Scientist: How does a nanobody grip a site where greasy side chains and exposed strand backbone lie beside acidic loops? That is the problem posed by this cadherin domain of human Cadherin-17.

The target sequence is: PSPVTVFEVQENERLGNSIGTLTAHDRDEENTANSFLNYRIVEQTPKLPMDGLFLIQTYAGMLQLAKQSLKKQDTPQYNLTIEVSDKDFKTLCFVQINVIDINDQIPIF

The starting nanobody is: QLQLVESGGGLVQAGGSMRLSCAASRNYDIAEMGWHRQAPGKQRELVAKIFLGEIHYADSVKGRFTISRDNTKNTVYLQMNSLKVEDTAVYYCAASILNVIGRYWGQGTQVTVSS

In silico complex, binder last:
């Protein structure tokens, strides 16, 4: 079992700012072919306050905030199912997003 | 690392049948498994695949080939019936793993259909 990717997002994050980028794991040599990986979100859980709170760049795999509706008190965590595909393969990646408020920001030292 | 071990293959007369098997390492959560083939001088092409219960066949094999999967053994099978000379190729097992961006290939097994 592969680990779930975890990102954090602040309640007041600007729309379009990067939450994180999905990167390749454990690829064999065939994964260096001239095919482009395609990313899309296929499920957001919970769908509160609404679906579509996040988006992912189709080719870059960069996850971004799409709507300014995050409140940690109401929904502190989201789980996204992201389909990653190219011409020859398809898989799902599960991503956890933890909502943090301004006062809970983790220091970087 | 995920390992894929193919078995089956060999020589068969046109109109005959053959069954291929591919076992994946047991400690992985397999998302997609399937079969591709490559005839001499041609590009590798999809034959059949299973992605989380969804099955897809190439048009050239529909009705003749059947893919199935035993999740308890991480094994995929390809039952090939009504074989034609055009089915002659090296058949490769392919798989992907949940939460891993990448594709894994077996070493291939030769299927030769003689008329």
């Amino acid at each position: 079992p592969s680990p779930v990717t975890v990102f954090e997002v602040q309640e007041n994050e600007r729309l379009g700012n990067s939450i994180g980028t999905l990167t390749a794991h454990d690829r064999d040599e065939e994964n260096t072919a001239n095919s482009f990986l395609n990313y899309r979100i296929v499920e957001q859980t919970p769908k509160l306050p609404m679906d579509g709170l996040f988006l992912i760049q189709t080719y870059a795999g960069m996850l971004q905030l799409a709507k300014q509706s995050l409140k940690k008190q109401d929904t502190p965590q989201y789980n996204l199912t992201i389909e990653v595909s190219d011409k020859d393969f398809k898989t799902l990646c599960f991503v956890q997003i933890n909502v943090i408020d301004i006062n809970d920001q983790i220091p970087i030292f | 690392q995920l390992q894929l071990v193919e078995s089956g293959g060999g020589l068969v007369q046109a109109g005959g049948s053959m069954r291929l098997s591919c076992a994946a390492s047991r400690n992985y959560d397999i998302a997609e498994m399937g079969w591709h083939r490559q005839a001499p001088g041609k590009q590798r092409e999809l034959v059949a695949k299973i992605f989380l219960g969804e099955i897809h066949y190439a048009d050239s094999v529909k009705g003749r080939f059947t893919i199935s999967r035993d999740n308890t053994k991480n094994t995929v099978y390809l039952q090939m019936n009504s074989l034609k000379v055009e089915d002659t190729a090296v058949y490769y097992c392919a798989a992907s793993i949940l939460n891993v961006i990448g594709r894994y290939w077996g070493q291939g097994t030769q299927v030769t259909v003689s008329s």

Colleague: It has to cover the nonpolar surface while giving buried polar groups something in place of water. Each candidate carries swaps in the parent, meaning the best binder so far. All structures and binding effects here are computed, not measured, and may be mistaken.

Scientist: Take N27I/F51E. Binder N27 in CDR1 grazes target P1, while F51 in CDR2 rests against target K90, T91 and L92. Is this candidate better, worse or the same as the parent?

Colleague: Far worse, by prediction, with no dependable pose from which to read new contacts. A charge on that largely nonpolar patch may be costly, though either swap could contribute.

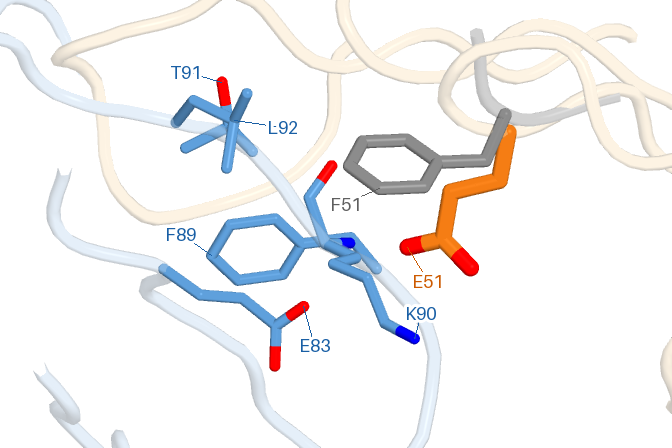
F51E is overlaid on the parent's pose near target K90, T91 and L92, with the old side chain gray, the new one orange and target residues blue. Throughout, dashed lines are the polar contacts of just the one model drawn; the text follows the consensus of the predictions, so the two can differ.

Scientist: In CDR3, binder I97 makes a backbone hydrogen bond to target T91, and V100 brushes target S2, H25, T91 and C93. Does I97N/V100T favour or disfavour binding?

Colleague: It strongly disfavours predicted binding, and the binder's placement becomes uncertain. Asparagine keeps the same backbone groups, so the trouble may be that more polar side chains unsettle the loop presenting them.

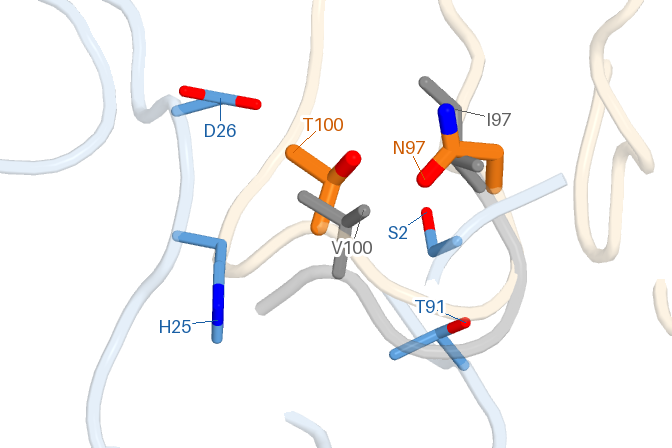
I97N/V100T is overlaid on the parent's pose near target S2, H25, D26 and T91.

Scientist: Binder N99 contacts target S2 and F94, pairs backbone to backbone with target L92, and hydrogen bonds to the backbone of target F94. Binder I101 nestles among target A24, L37, V84 and C93. Is N99S/I101Y likely to be harmful?

Colleague: Yes, it is predicted to be very harmful, and no clear pose emerges. Serine may be too short to reach the strand, and tyrosine may fit the hydrophobic pocket poorly.

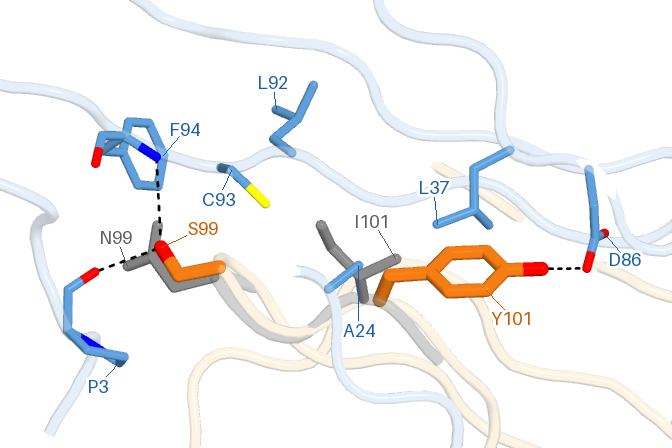
N99S/I101Y is shown with target A24, L37, L92, C93 and F94.

Scientist: N27L/F51E again changes the binder's light touch on target P1 and its ring against target K90 to L92. Better, worse or the same?

Colleague: Much worse in the prediction, with no reliable contacts. Glutamate at 51 is shared with the earlier candidate, which makes it a suspect, but both also put a greasy residue at 27.

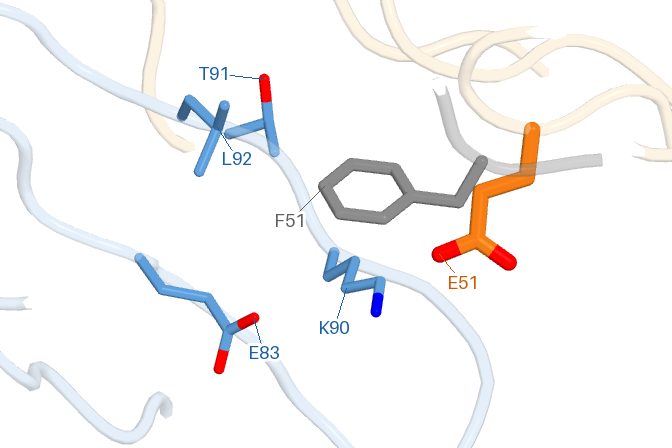
F51E is shown with target E83, K90, T91 and L92.

Scientist: Comment on whether F51L/G102M favours binding. It replaces that same ring, along with binder G102, which just reaches target F89.

Colleague: It heavily disfavours modelled binding and leaves the pose unresolved. Leucine is hydrophobic but lacks the flat face of phenylalanine, so shape may matter. Methionine could also disturb CDR3.

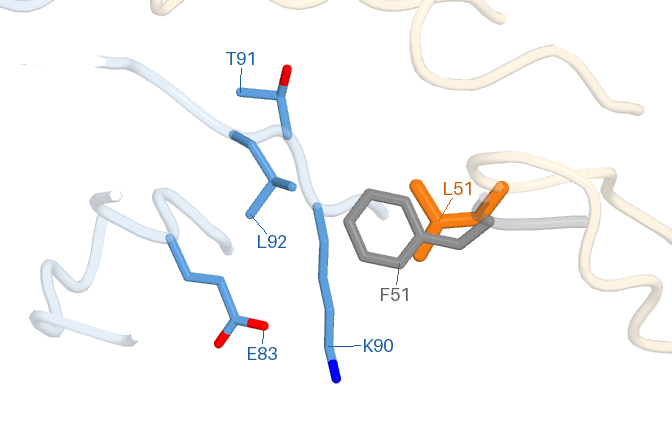
F51L is shown beside target K90, T91 and L92.

Scientist: Would I101F/Y104F do harm? Binder I101 occupies the pocket around target L37 and V84, and Y104 skims target D28.

Colleague: Yes, severe harm is expected, and the new contacts are unclear. Phenylalanine at 101 is still nonpolar, so any trouble there probably comes from its bulk or rigidity.

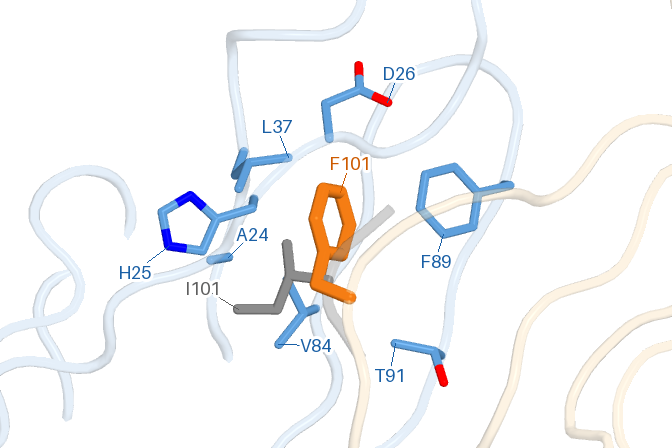
I101F is shown among target A24, L37, V84 and F89.

Scientist: How does D29E/N99Y compare with the parent? Binder D29 has a glancing contact with target P1, while N99 bonds to the backbone of target L92 and F94.

Colleague: It is computed to be far worse, without a convincing pose. The swap at 29 preserves the charge, so I suspect the large ring replacing a small amide beside the target strand.

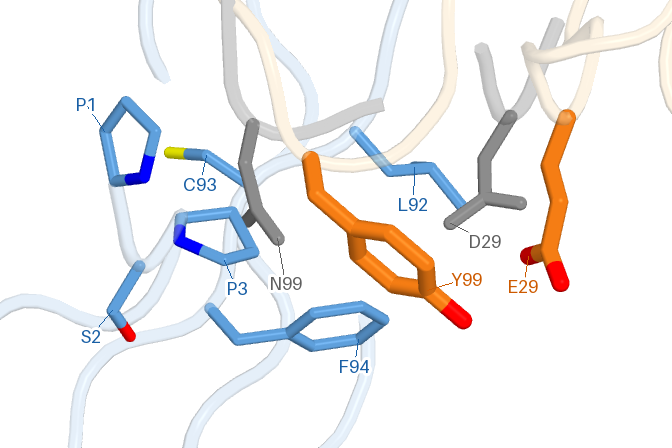
D29E/N99Y is shown with target P1, S2, L92 and F94.

Scientist: Binder V100 lightly meets target S2, H25, T91 and C93, next to I101 in its pocket. Does V100Y/I101Y favour or disfavour binding?

Colleague: It is predicted to disfavour binding greatly, and the binder finds no definite placement. Adjacent tyrosines may be more than this stretch of CDR3 can fit against the target.

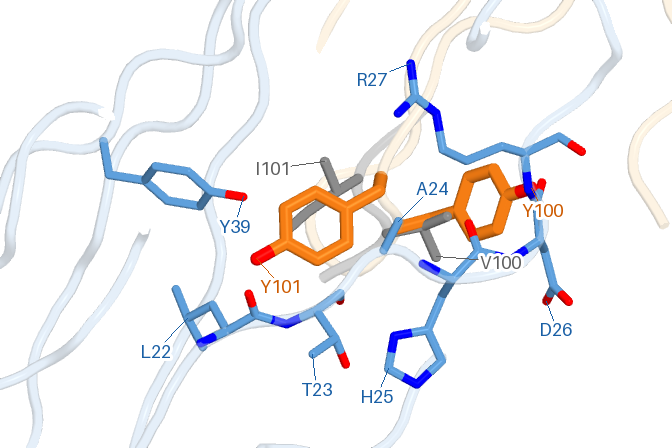
V100Y/I101Y is overlaid on the parent's pose near target L22, A24, H25 and Y39.

Scientist: Is F51R/S96Q likely to hurt? Binder F51 covers target K90 to L92, and S96 hydrogen bonds to the backbone of target K90.

Colleague: Yes, badly, according to the prediction, which offers no trustworthy pose. Arginine would bring positive charge near target K90, and glutamine may be too long to reproduce serine's bond.

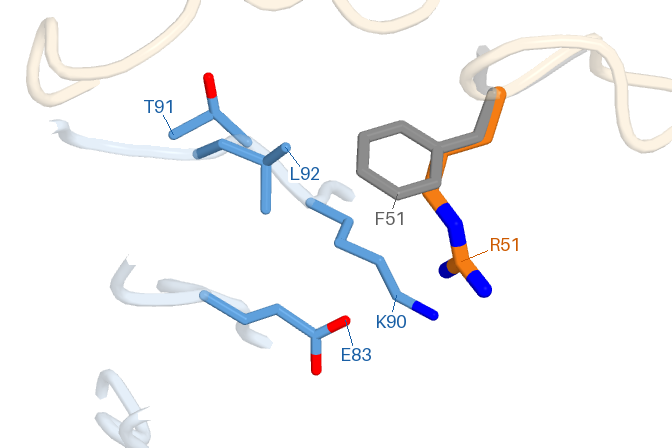
F51R is overlaid on the parent's pose near target E83, K90 and L92.

Scientist: F51E/L98V alters that ring's contact with target K90 to L92, plus binder L98, which lies against target L92 and F94. Better, worse or the same?

Colleague: Far worse as modelled, with the arrangement in doubt. Both swaps could strip hydrophobic cover from target L92. Every pairing with F51E has fared poorly, although it never appears alone.

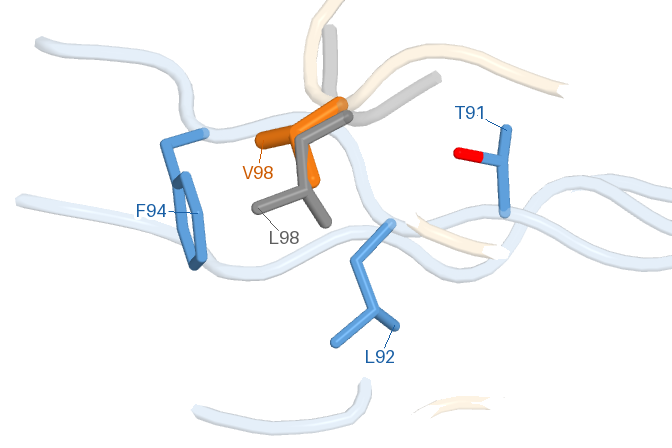
L98V is shown with target T91, L92 and F94.

Scientist: Binder R103 forms salt bridges with target D86 and D88 and leans on target D88 and F89. With F51 on the adjoining strand, which way does F51H/R103G move binding?

Colleague: It sharply disfavours predicted binding, and no pose is secure. Glycine gives up the charge that complements the acidic loop, while histidine offers a smaller, more polar ring. Either could account for the loss.

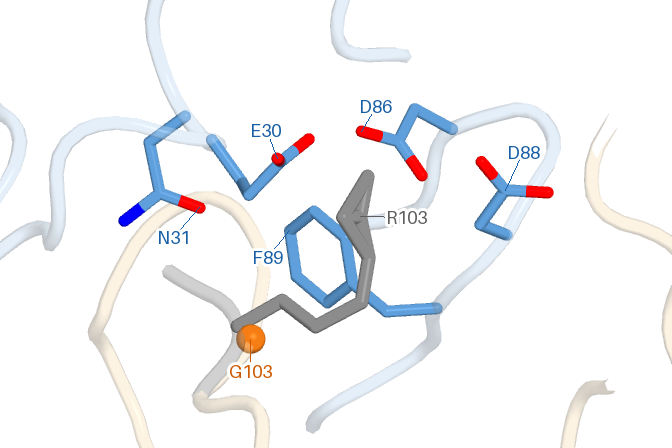
R103G is overlaid on the parent's pose near target E30, D86, D88 and F89.

Scientist: Is I101L/Y104R likely to be harmful? The binder's isoleucine contacts target A24, L37, V84 and C93, and its tyrosine only grazes target D28.

Colleague: Yes, likely harmful, though the predicted loss is smaller than the earlier ones. The pose is still uncertain. Leucine has isoleucine's size with different branching, so it may be a milder mismatch than a ring, but the arginine's share is unknown.

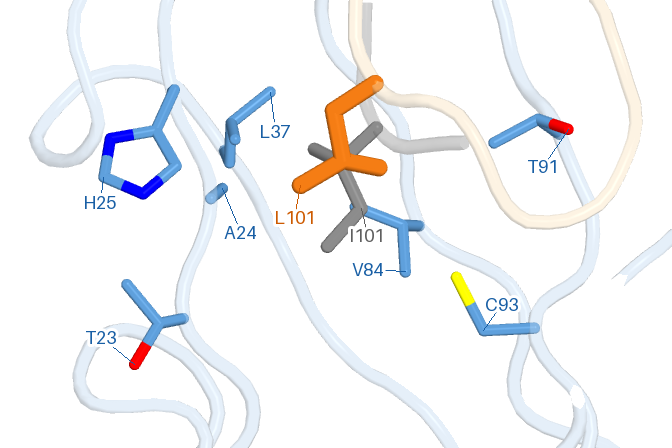
I101L is shown among target A24, L37, V84 and C93.

Scientist: G102S/Y104F changes binder residues in marginal contact with target F89 and D28, respectively. Is it better, worse or the same?

Colleague: Better, by prediction, so it becomes the parent. Binder S102 now sits against target D28, and F104 brushes target R27. A small polar side chain may suit this charged loop, and replacing glycine may steady CDR3, but neither swap can take sole credit. Since Y104F is tolerated here, I101F looks the likelier culprit in their earlier pairing.

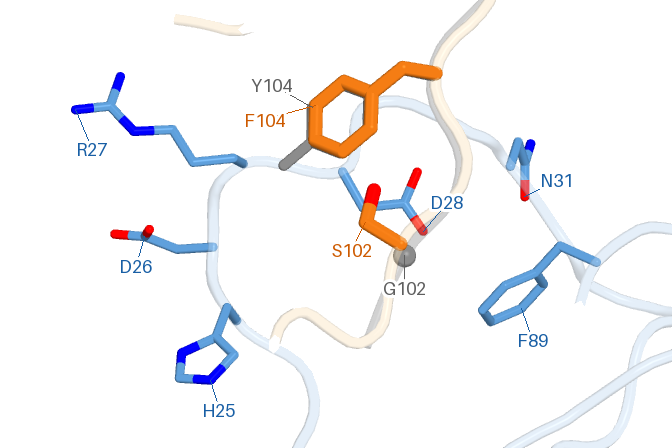
G102S/Y104F is shown with target R27, D28 and F89.

Scientist: In this parent, binder N99 still bonds to the backbone of target L92 and F94. Binder R103 lies against target D88 and F89 and hydrogen bonds to the former's backbone. Does N99I/R103F favour binding?

Colleague: It strongly disfavours computed binding, leaving no credible pose. Neither new side chain can hydrogen bond, and added hydrophobic surface probably cannot make up for that.

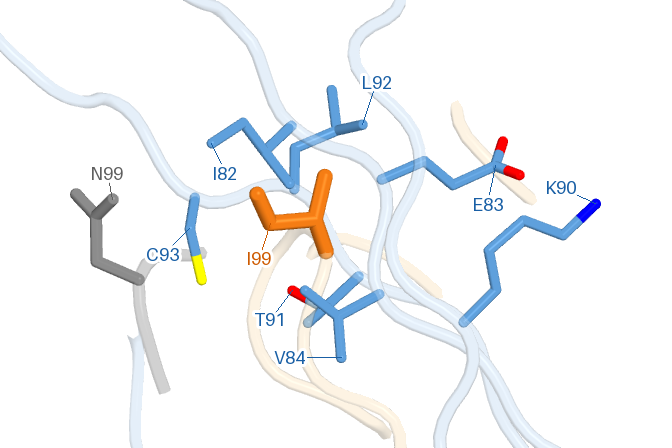
N99I is overlaid on the parent's pose near target T91, L92 and C93.

Scientist: Would D29V/R103K be harmful? Binder D29 scarcely reaches target P1, and R103 meets target D88 and F89.

Colleague: Yes, a large loss is predicted, with no contacts I can rely on. Lysine keeps the positive charge, so arginine's broad, flat hydrogen-bonding group may matter. Valine could instead be disturbing CDR1.

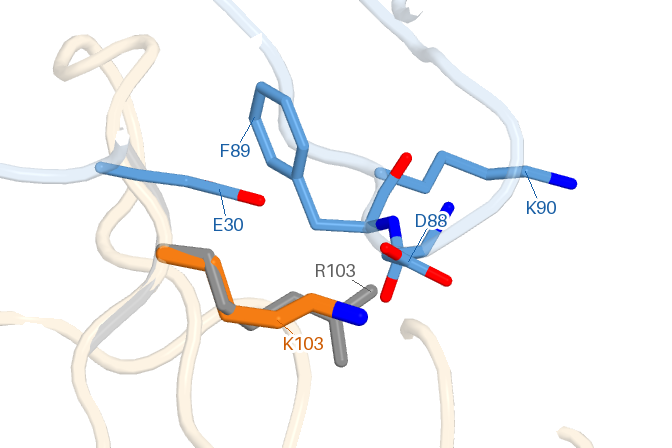
R103K is overlaid on the parent's pose near target E30, D88 and F89.

Scientist: Binder E32 sits at the fringe of target D88, F89 and K90, and F51 presses against target K90 to L92. Is E32D/F51I better or worse than the parent, or level with it?

Colleague: Far worse in the modelling, and its placement is unsettled. Aspartate keeps a negative charge on a shorter arm, while isoleucine, like leucine, may be a poor substitute for the flat ring.

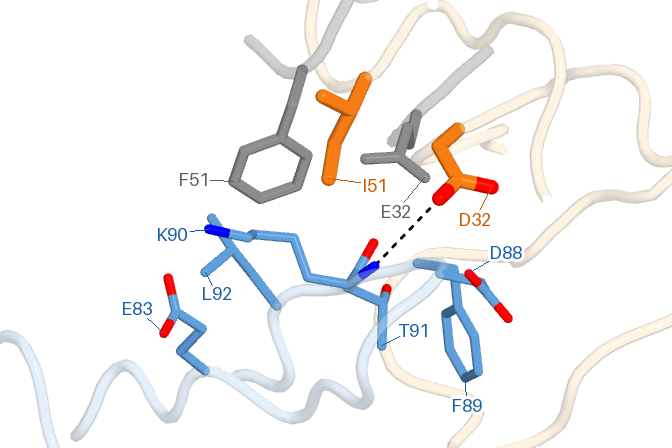
E32D/F51I is shown with target D88, F89, K90, T91 and L92.

Scientist: Comment on N99M/I101L, which changes the binder's link to target L92 and F94 and its occupant of the pocket by target L37 and V84.

Colleague: It is expected to disfavour binding strongly, and no firm pose results. Methionine cannot reproduce the amide's hydrogen bonding, which may compound an imperfect fit by leucine.

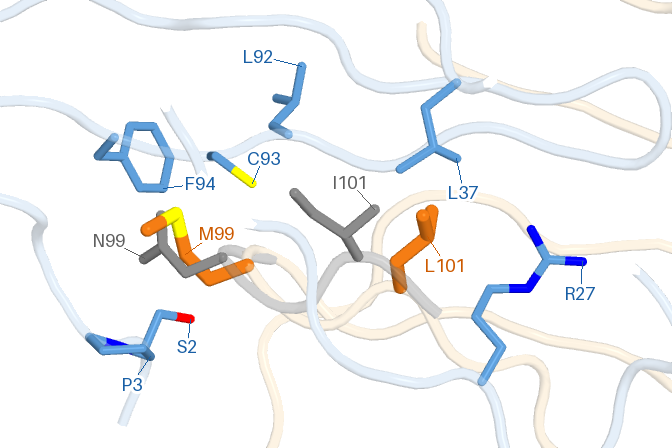
N99M/I101L is shown with target L37, L92, C93 and F94.

Scientist: Is I97T/I101V likely to do harm? Binder I97 has its backbone bond to target T91, and I101 fills the same pocket.

Colleague: Yes, the predicted harm is large, and the binding geometry is unclear. Both swaps keep a branch near the backbone but shed nonpolar bulk, so valine may underfill the pocket or threonine may weaken the loop's support.

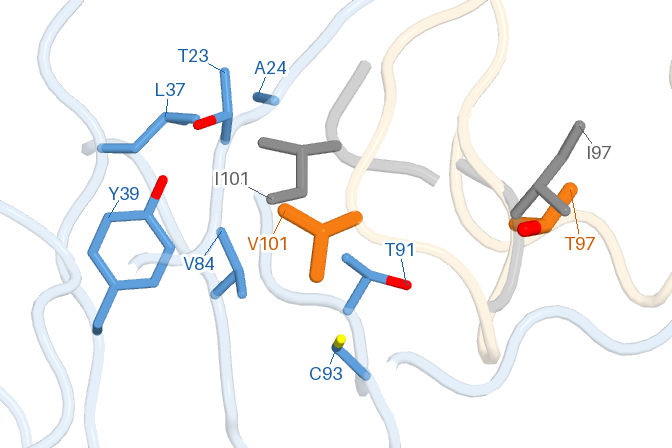
I97T/I101V is shown with target A24, L37, V84, T91 and C93.

Scientist: Consider E32Q/S102R. Binder E32 only skirts target D88, F89 and K90, while S102 rests against target D28. Better, worse or the same?

Colleague: Better in predicted binding, and both swaps are kept. Binder Q32 hydrogen bonds to the backbone of target D88. Binder R102 trades the contact with target D28 for faint ones with target H25, D26 and F89. Removing a negative charge and adding a positive one plausibly suits these acidic loops, though the two effects cannot be separated.

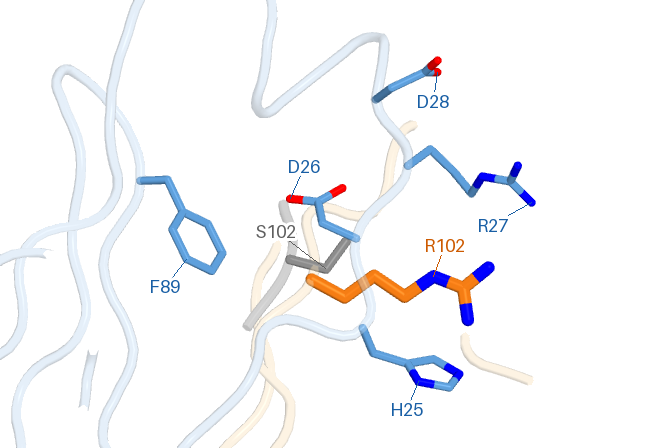
S102R is shown with target H25, D26, D28 and F89.

Scientist: Which design comes out best overall?

Colleague: The one carrying E32Q/G102R/Y104F relative to the start. Its predicted binding is far better than the starting nanobody's, with moderate confidence in the modelled interface.

Its sequence is: QLQLVESGGGLVQAGGSMRLSCAASRNYDIAQMGWHRQAPGKQRELVAKIFLGEIHYADSVKGRFTISRDNTKNTVYLQMNSLKVEDTAVYYCAASILNVIRRFWGQGTQVTVSS

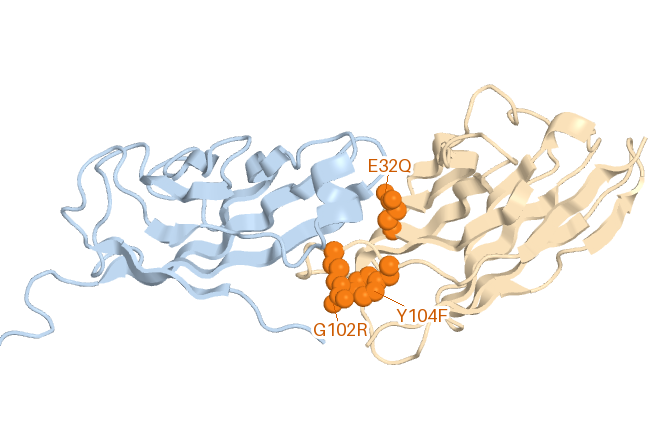
The whole final complex is shown with the target pale blue, the binder pale orange and the side chains of E32Q/G102R/Y104F as orange spheres.

Scientist: What does this target want from a binder, then?

Colleague: The predictions favour a CDR3 that runs along the target strand from K90 to F94, hydrogen bonding through binder S96, I97 and N99. Around that, they favour nonpolar side chains of particular shapes: binder F51 over target K90 to L92, L52 and L98 beside target L92, and I101 against target A24, V84 and C93. In the final model, I101 also pairs its backbone with that of target H25.

Near the acidic loops, they favour keeping binder R103, which ends up forming salt bridges with target E30 and D86. The gains come at lightly engaged binder positions, with a neutral amide at 32, serine or arginine at 102, and phenylalanine accepted at 104.

They argue against charged or aliphatic replacements for F51, rings or even close relatives in place of I101, polar residues at 97, and giving up N99 or R103. Because the swaps all come in pairs, these preferences are inferences, but together they favour preserving the central contacts and tuning polarity and charge at the rim.